Engineer: The target is small nuclear ribonucleoprotein E from Eumalacostraca: MSYAGKPKVQKVMVQPINLIFRYLQSRARVQVWLYENQNLRIEGHIIGFDEYMNVMLDQAEEVHMKKGTRKTVGRILLKGDNITLIQNSNPEIDVSGGL

The starting antibody Fv, with heavy (HC) and light (LC) chains each numbered sequentially, is: VH: DVQLQESGPSLVKPSQTLSLTCSVTGDSLFMNFVSWIRKFPGNRLEYMGYVNFFDETNYNPSLKSRISITRDTSKNQYYLDLNSVTTEDTATYYCANYLFEYWGQGTLVTVSA VL: DIVLTQSPATLSVTPGNSVSLSCRASQSVSRFLHWYQQKSHESPRLLIKYASESVSGIPSRFSGSGSGTDFTLSINSVETEDFGMYFCQQDRSDLHTFGGGTKLEIK

Structure prediction before any mutation:
């Protein structure tokens, strides 16, 4: 049987899945770093994820790091294989106490 | 998309335990939490609590001594147990996902002797 | 607990007219306030999320505004299918709460 589903998630994501879940619970706005493009980050609210670390963002923006510009993209799905790092992009409105 | 459906008895006697099941089908991306909400006669809605992907629970403090929310991941089912019911627990009970975008159809539970 | 107070409790309107429904929070909920419609014998339906964000499949006559403690749901040119209950709900806090509702009925 193929190992692609379970081991792939463990090998690609370095952040624990429970941290991603905490970002969802707290309604934190996160910035997602992409594996293949260091000049583009995606920022948004996590509204769902699965065991393969695919992440659904809402109110998402493309953040173009060299130009310093933003482009609204709405609700998008990011494939777990493309995610390098997820971080809280706006600690001032961190709602950890509110969830 | 995801679909939720409540099931269980429609009549429960006072002092007994009300037990309901929420059956879920569809996209697991929307099921990181399952919440229970009830609507009383007179159209008042009350959040009861949730169980999450890690089996952690959060309960409305007004119900904390009587409520248990659990799940069975192999069946994609979520359970509500409310102990020691009274007639004031008569309500329509709903399950919903965390963002309350997807709701079950609701099930009316009457608590009567 | 964050208490949400909706007013008026009942709003009678002739179809074709516009209405506004109020929701006030006992403390700031920022933009974490959502609006639902519930018709007789149906489940609640999400109309507006995050105070003013539109929801796919909801008619454009529904709009929301406000932040902090004072929020408004507006319905332009009410249609007969719009009659029913309207609830606000906050998820700023761990204990999610609902407003008491506004009944929209035909005049």
């Amino acid at each position: 049987m193929s190992y692609a589903g379970k081991p792939k998630v463990q090998k690609v994501m370095v952040q624990p899945i429970n941290l991603i879940f905490r970002y969802l619970q707290s309604r934190a706005r996160v910035q997602v770093w992409l594996y293949e493009n260091q000049n583009l980050r995606i920022e948004g609210h996590i509204i769902g994820f699965d065991e393969y670390m695919n992440v659904m963002l809402d109110q998402a923006e493309e953040v173009h790091m060299k130009k310093g510009t933003r482009k609204t993209v709405g609700r998008i799905l990011l494939k777990g294989d493309n995610i390098t790092l997820i971080q809280n992009s706006n600690p001032e409105i961190d709602v950890s106490g509110g969830l | 998309d995801v679909q939720l459906q409540e099931s269980g008895p429609s009549l429960v006697k006072p002092s007994q335990t009300l037990s309901l099941t929420c059956s879920v089908t569809g996209d697991s991306l929307f099921m990181n939490f399952v919440s229970w909400i009830r609507k009383f006669p007179g159209n008042r809605l009350e959040y009861m609590g949730y169980v999450n992907f890690f089996d952690e629970t959060n309960y409305n403090p007004s119900l904390k001594s009587r409520i248990s929310i659990t799940r069975d991941t192999s069946k994609n089912q979520y359970y509500l147990d409310l102990n020691s019911v009274t007639t004031e627990d008569t309500a329509t009970y709903y399950c919903a996902n965390y963002l309350f975008e997807y709701w079950g159809q609701g099930t009316l539970v009457t608590v009567s002797a | 607990d964050i208490v949400l107070t909706q007013s008026p409790a009942t709003l009678s309107v002739t179809p074709g007219n516009s209405v506004s429904l109020s929701c006030r929070a006992s403390q700031s909920v920022s933009r974490f306030l959502h609006w639902y419609q519930q018709k007789s014998h149906e489940s609640p339906r999400l109309l507006i999320k995050y105070a003013s964000e539109s929801v796919s499949g909801i008619p454009s006559r529904f709009s929301g505004s406000g932040s902090g403690t004072d929020f408004t749901l507006s319905i332009n040119s009410v249609e007969t299918e719009d009659f029913g209950m309207y609830f606000c709900q906050q998820d700023r806090s761990d204990l999610h709460t609902f407003g008491g509702g506004t009944k929209l009925e035909i005049k």

Analyst: All structures and binding outcomes here are computed predictions, not measurements.

Engineer: The first round is HC Y98F, in CDR-H3. The tyrosine packs against target Leu24 and hydrogen-bonds to Arg27 and the Gln25 backbone. Does the swap make the association less stable?

Analyst: Yes, predicted stability falls, and no reliable pose emerges. Phenylalanine keeps the ring but lacks the hydroxyl, so that group's hydrogen bonding probably matters.

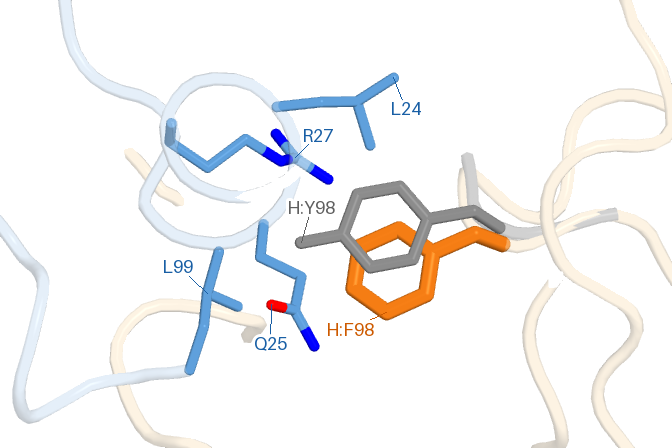
HC Y98F overlaid on the parent pose near target Leu24, Gln25 and Arg27, with the old side chain gray, the new orange and target residues blue. Only one of the repeated predictions is pictured each time, with dashes for its possible hydrogen bonds; the discussion ignores those that don't recur across predictions.

Engineer: HC Phe53, in CDR-H2, rests against target Phe49. Does HC F53H leave binding intact?

Analyst: No, it impairs predicted binding, and the pose becomes uncertain. The smaller, more polar histidine is probably a poorer partner for that hydrophobic ring.

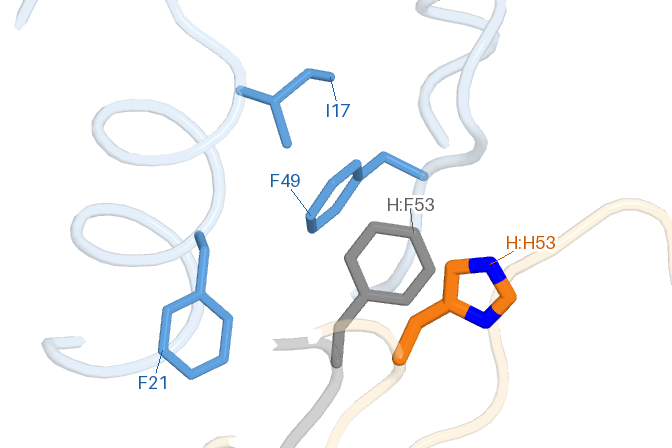
HC F53H with target Ile17, Phe21 and Phe49.

Engineer: LC Tyr50 grazes target Arg27, LC Asp91 forms a salt bridge with it, and LC Asp94 has no steady contact. Say whether LC Y50K/D91N/D94F raises binding.

Analyst: It doesn't; predicted binding drops, with no dependable pose. Removing acids and adding lysine near an arginine may be unfavorable, though the swaps can't be judged separately.

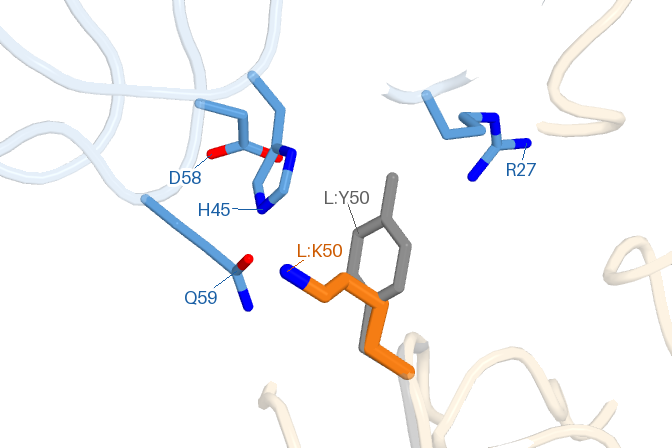
LC Y50K overlaid on the parent pose, with target Arg27, His45, Asp58 and Gln59.

Engineer: HC Met31 has no steady contact, HC Asn52 touches target Phe21, and HC Leu99 packs against target Ile47. How does HC M31S/N52F/L99I look for binding?

Analyst: Very promising: predicted binding improves greatly, and this becomes the parent sequence. HC Phe52 reaches both Phe21 and Phe49, HC Ile99 keeps Ile47, and HC Ser31 makes no lasting contact. The pose shifts, bringing HC Phe33 onto Phe49 and HC Tyr50 onto Phe21, while HC Asn32 loses its packing. A fuller aromatic cluster plausibly helps, but this round cannot divide the credit.

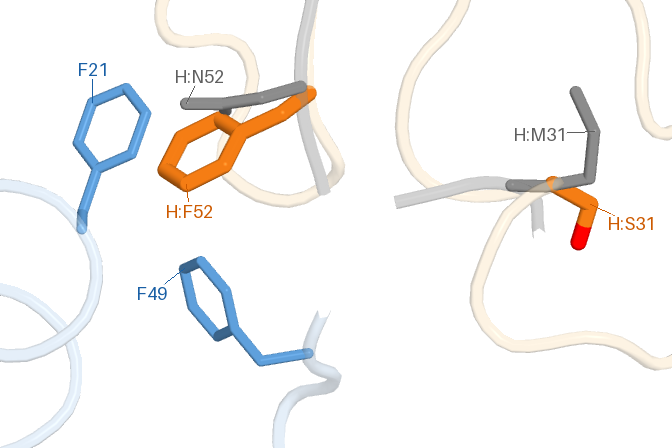
HC N52F and HC M31S with target Phe21 and Phe49, the old binder overlaid on the new pose.

Engineer: LC Phe32, in CDR-L1, lies against target Arg27 and His45. Does LC F32S make the association less stable?

Analyst: Yes, much less stable in the prediction, with no convincing pose. Arginine and histidine both stack well on aromatic rings, and serine probably leaves them unsupported.

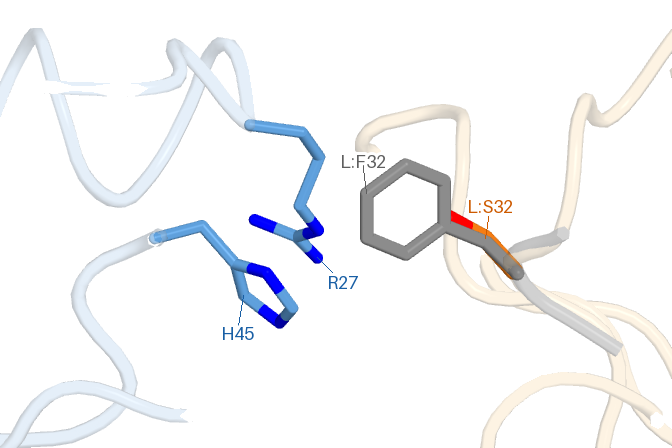
LC F32S overlaid on the parent pose, with target Arg27 and His45.

Engineer: Its neighbor LC Arg31 only brushes target Gln59. Does LC R31S leave binding intact?

Analyst: Yes, and predicted binding improves, so the swap joins the parent sequence. Serine also just brushes Gln59, while elsewhere HC Phe30 gains packing on target Arg75. Shedding positive charge near an arginine-bearing surface may help, but the local contacts don't explain the gain.

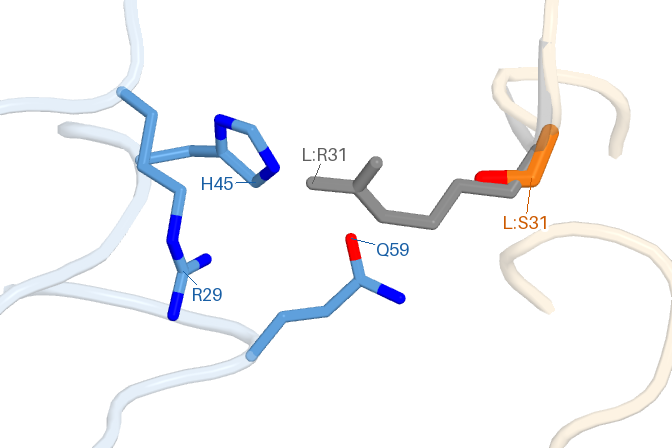
LC R31S with target Arg29, His45 and Gln59.

Engineer: HC Ile99, in CDR-H3, sits against target Ile47. Say whether restoring leucine with HC I99L raises binding.

Analyst: It doesn't; predicted binding falls sharply. Leucine still touches Ile47, so the contacts offer no explanation. Isoleucine branches closer to the backbone and may fit the site or hold the loop better. This suggests HC L99I contributes to the earlier gain.

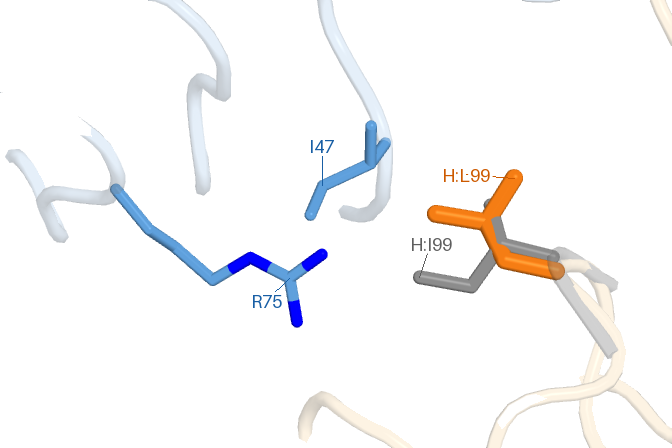
HC I99L with target Ile47 and Arg75.

Engineer: HC Ile99 packs on target Ile47, LC Asp91 now has a backbone hydrogen bond with target Arg27, and LC Ser93 skims that arginine. How does HC I99V/LC D91Q/LC S93G look?

Analyst: Very poor; modelled binding deteriorates greatly. None of the new residues holds a steady contact. The pose shifts, breaking hydrogen bonds from HC Tyr50 to Gln25 and HC Tyr98 to Arg27. Valine may be too short for Ile47, though the other swaps could be responsible too.

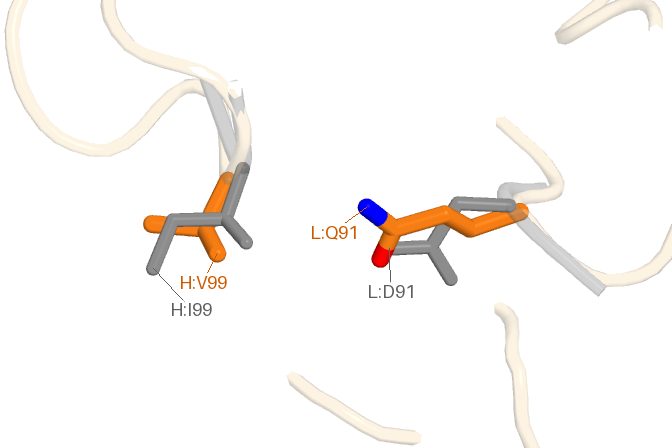
HC I99V and LC D91Q, the old binder overlaid on the new pose.

Engineer: HC Tyr50, in CDR-H2, packs against Phe21 and hydrogen-bonds to Gln25, both on a target helix. Does HC Y50K make the association less stable?

Analyst: Yes, predicted stability drops steeply, and the binder adopts a different pose. Lysine still touches Phe21 but loses the Gln25 bond. A flexible, charged chain probably cannot replace a rigid ring that positions a hydroxyl.

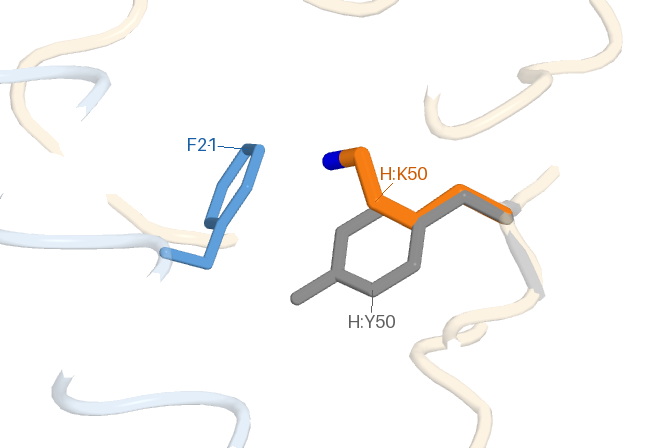
HC Y50K with target Phe21, the old binder overlaid on the new pose.

Engineer: LC Arg92, in CDR-L3, hydrogen-bonds to the backbone of target Ser26. Does LC R92H leave binding intact?

Analyst: No, predicted binding weakens. Histidine loses that bond and only grazes Arg27, probably because it lacks arginine's reach.

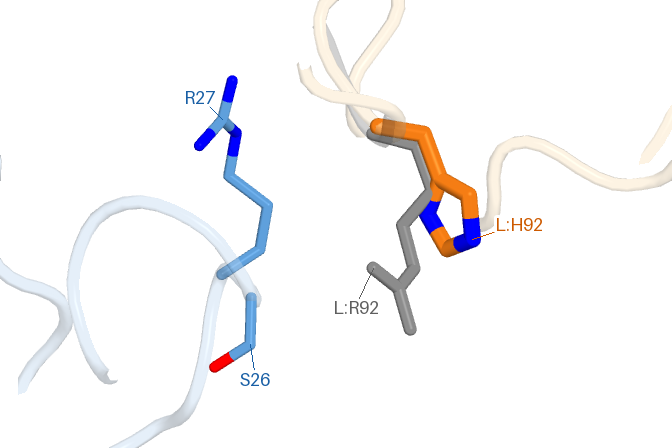
LC R92H with target Ser26 and Arg27.

Engineer: HC Phe52 now packs on target Phe21 and Leu24. LC Tyr50 hydrogen-bonds to target Asp58 and touches Gln59, while LC Asp94 hydrogen-bonds to target Gln25 and pairs with Arg27. Say whether HC F52S/LC Y50F/LC D94Y raises binding.

Analyst: It doesn't; predicted binding is far lower. In a shifted pose, HC Ser52 and LC Phe50 lose steady contact, and LC Tyr94 barely reaches Gln25. A ring, a hydroxyl and a charge disappear together, and any of those losses could matter.

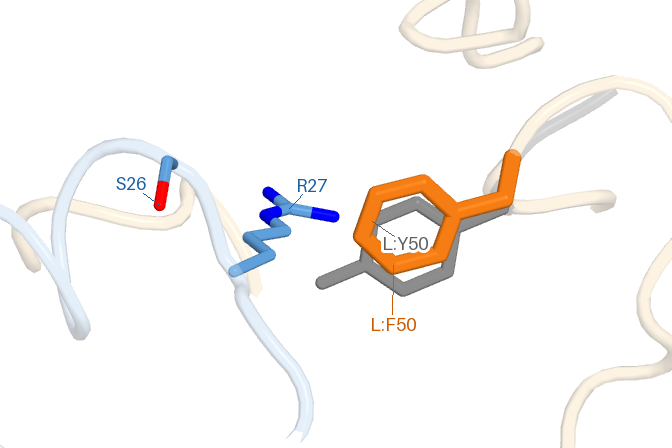
LC Y50F with target Ser26 and Arg27, the old binder overlaid on the new pose.

Engineer: HC Ser28 skims target Asp50, HC Tyr50 engages target Phe21 and Gln25, and HC Phe52 covers Phe21 and Leu24. How does HC S28F/Y50S/F52W look?

Analyst: Poor, with a large predicted loss. HC Phe28 packs on Asp50 and HC Trp52 on Phe21 and Phe49, but HC Ser50 has no steady contact. Losing the tyrosine is a plausible cause, so tryptophan's own effect stays unknown.

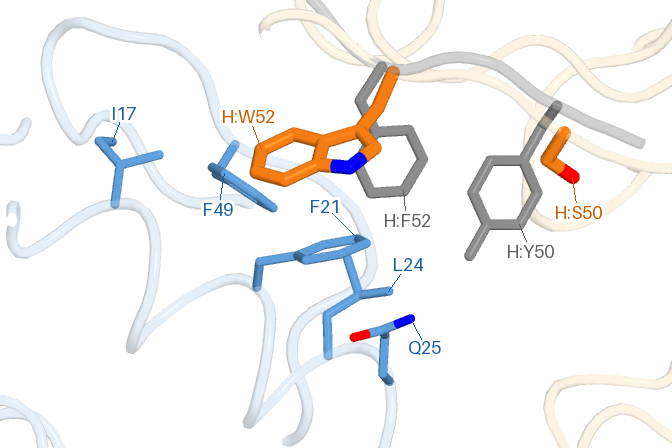
HC F52W and HC Y50S with target Ile17, Phe21, Leu24, Gln25 and Phe49.

Engineer: HC Phe52 touches target Phe21 and Leu24, HC Phe53 spans target Phe49, Asp50 and Glu51, and LC Asp91 has its backbone bond with Arg27. Does HC F52D/HC F53L/LC D91F make the association less stable?

Analyst: Yes, far less stable in the model. HC Asp52 makes no steady contact, HC Leu53 keeps the old partners and adds Ile17, and LC Phe91 only brushes target Gln25 and Leu99. The pose shifts, and HC Tyr50 loses its Gln25 bond. An acid probably suits the hydrophobic patch badly, though that swap isn't isolated.

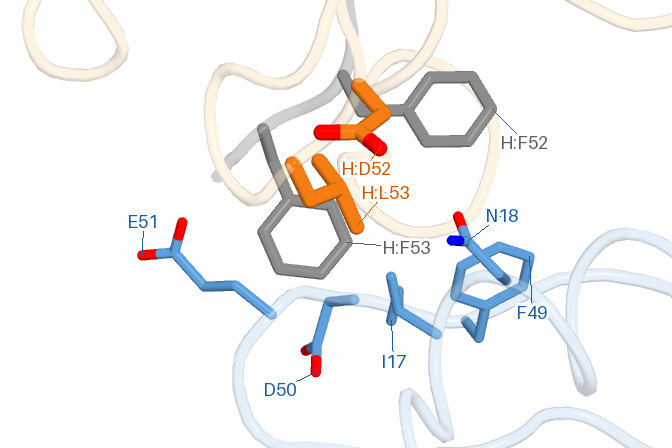
HC F53L and HC F52D with target Ile17, Asn18, Phe49, Asp50 and Glu51, the old binder overlaid on the new pose.

Engineer: Back to HC Ile99, against target Ile47. Does HC I99S leave binding intact?

Analyst: No, it severely impairs predicted binding. Serine loses Ile47, and HC Phe30 comes off target Arg75. Taken with the leucine result, this suggests the site needs both hydrophobic bulk and a particular shape.

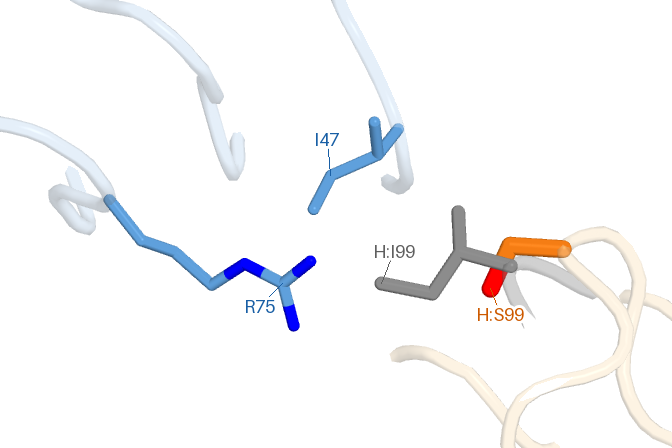
HC I99S with target Ile47 and Arg75.

Engineer: HC Leu29, in CDR-H1, packs against Phe49, Asp50, Asn54 and Leu77 on the target's strands. Say whether HC L29V raises binding.

Analyst: It doesn't; predicted binding is about flat, so the parent sequence keeps leucine. Valine retains those partners and adds Met56, while HC Ser28 and HC Asn32 engage Asp50. The loop seems able to accommodate a smaller hydrophobic residue.

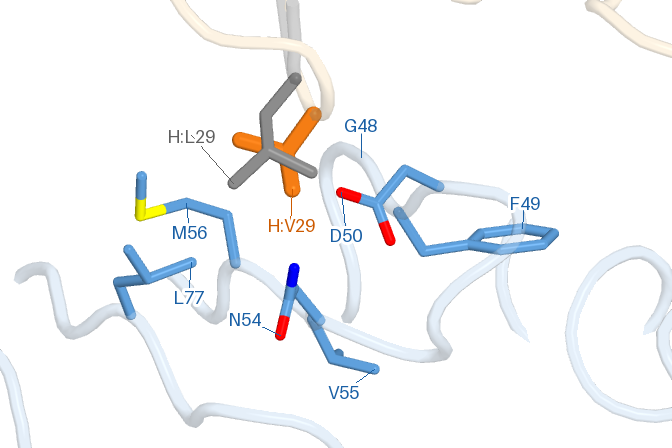
HC L29V with target Phe49, Asp50, Asn54, Met56 and Leu77.

Engineer: HC Phe53 covers target Phe49, Asp50 and Glu51. HC Glu101 forms a salt bridge with target Arg75 but sits near the like-charged Asp58, and LC Asp91 has its backbone bond with Arg27. How does HC F53M/HC E101D/LC D91E look?

Analyst: Very poor; predicted binding falls a long way, and the pose shifts. Yet HC Met53 adds Ile17, HC Asp101 keeps Arg75 while avoiding Asp58, and LC Glu91 gains a salt bridge with Arg27. These contacts don't account for the loss.

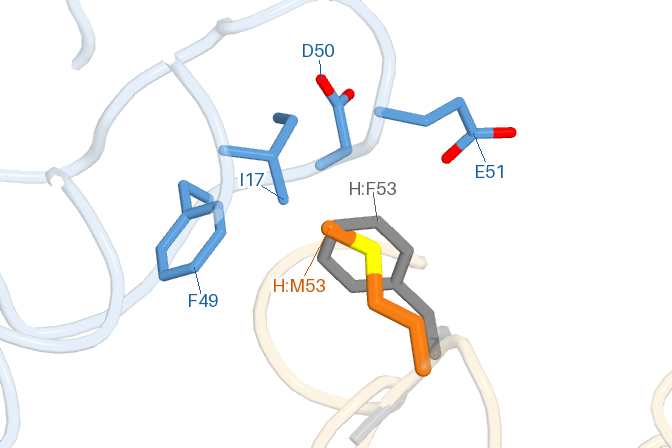
HC F53M with target Ile17, Phe49, Asp50 and Glu51.

Engineer: HC Tyr50 packs on target Phe21 and hydrogen-bonds to Gln25. Does HC Y50I make the association less stable?

Analyst: Yes, predicted stability is much lower. Isoleucine holds neither contact. As with lysine and serine, the likely deficit is tyrosine's combination of ring and hydroxyl.

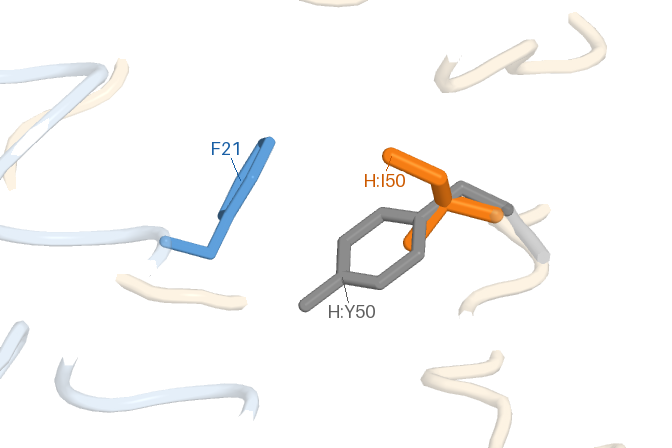
HC Y50I with target Phe21, the old binder overlaid on the new pose.

Engineer: Which design comes out best overall?

Analyst: The one carrying HC M31S/N52F/L99I and LC R31S. It is predicted to bind far better than the start, with moderate confidence in the interface: VH: DVQLQESGPSLVKPSQTLSLTCSVTGDSLFSNFVSWIRKFPGNRLEYMGYVFFFDETNYNPSLKSRISITRDTSKNQYYLDLNSVTTEDTATYYCANYIFEYWGQGTLVTVSA VL: DIVLTQSPATLSVTPGNSVSLSCRASQSVSSFLHWYQQKSHESPRLLIKYASESVSGIPSRFSGSGSGTDFTLSINSVETEDFGMYFCQQDRSDLHTFGGGTKLEIK

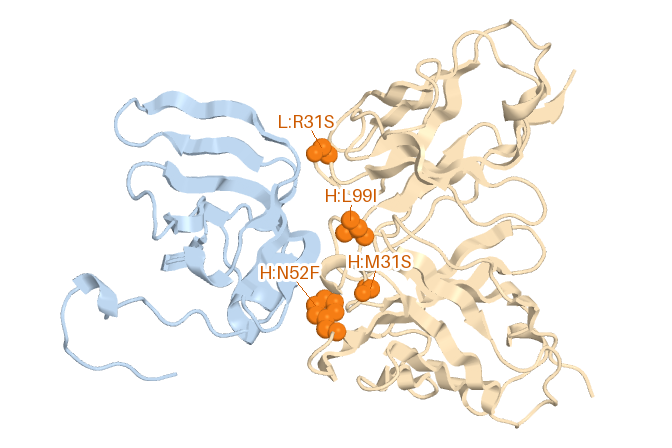
The final complex, with the target pale blue, the binder pale orange and side chains that differ from the start as orange spheres.

Engineer: What does this target want from a binder?

Analyst: The predictions favor aromatic coverage of target Phe21, Leu24 and Phe49, supplied by phenylalanines at HC 33, 52, 53 and 54, though only HC 53 is changed alone. They favor isoleucine at HC 99 against target Ile47, while HC 29 accepts leucine or valine.

Around target Gln25, Ser26 and Arg27, they favor tyrosines at HC 50 and 98 for packing plus hydrogen bonding, phenylalanine at LC 32 for stacking, and a long hydrogen-bond donor at LC 92. Serine is preferred to arginine at LC 31. Aspartates at LC 91 and 94, LC Tyr50 and HC Glu101 look worth keeping, but that evidence comes only from combined swaps.

The predictions argue against stripping those tyrosine hydroxyls, putting small or charged residues in the aromatic cluster, and treating leucine and isoleucine as interchangeable at HC 99. Extra contacts alone do not guarantee better predicted binding.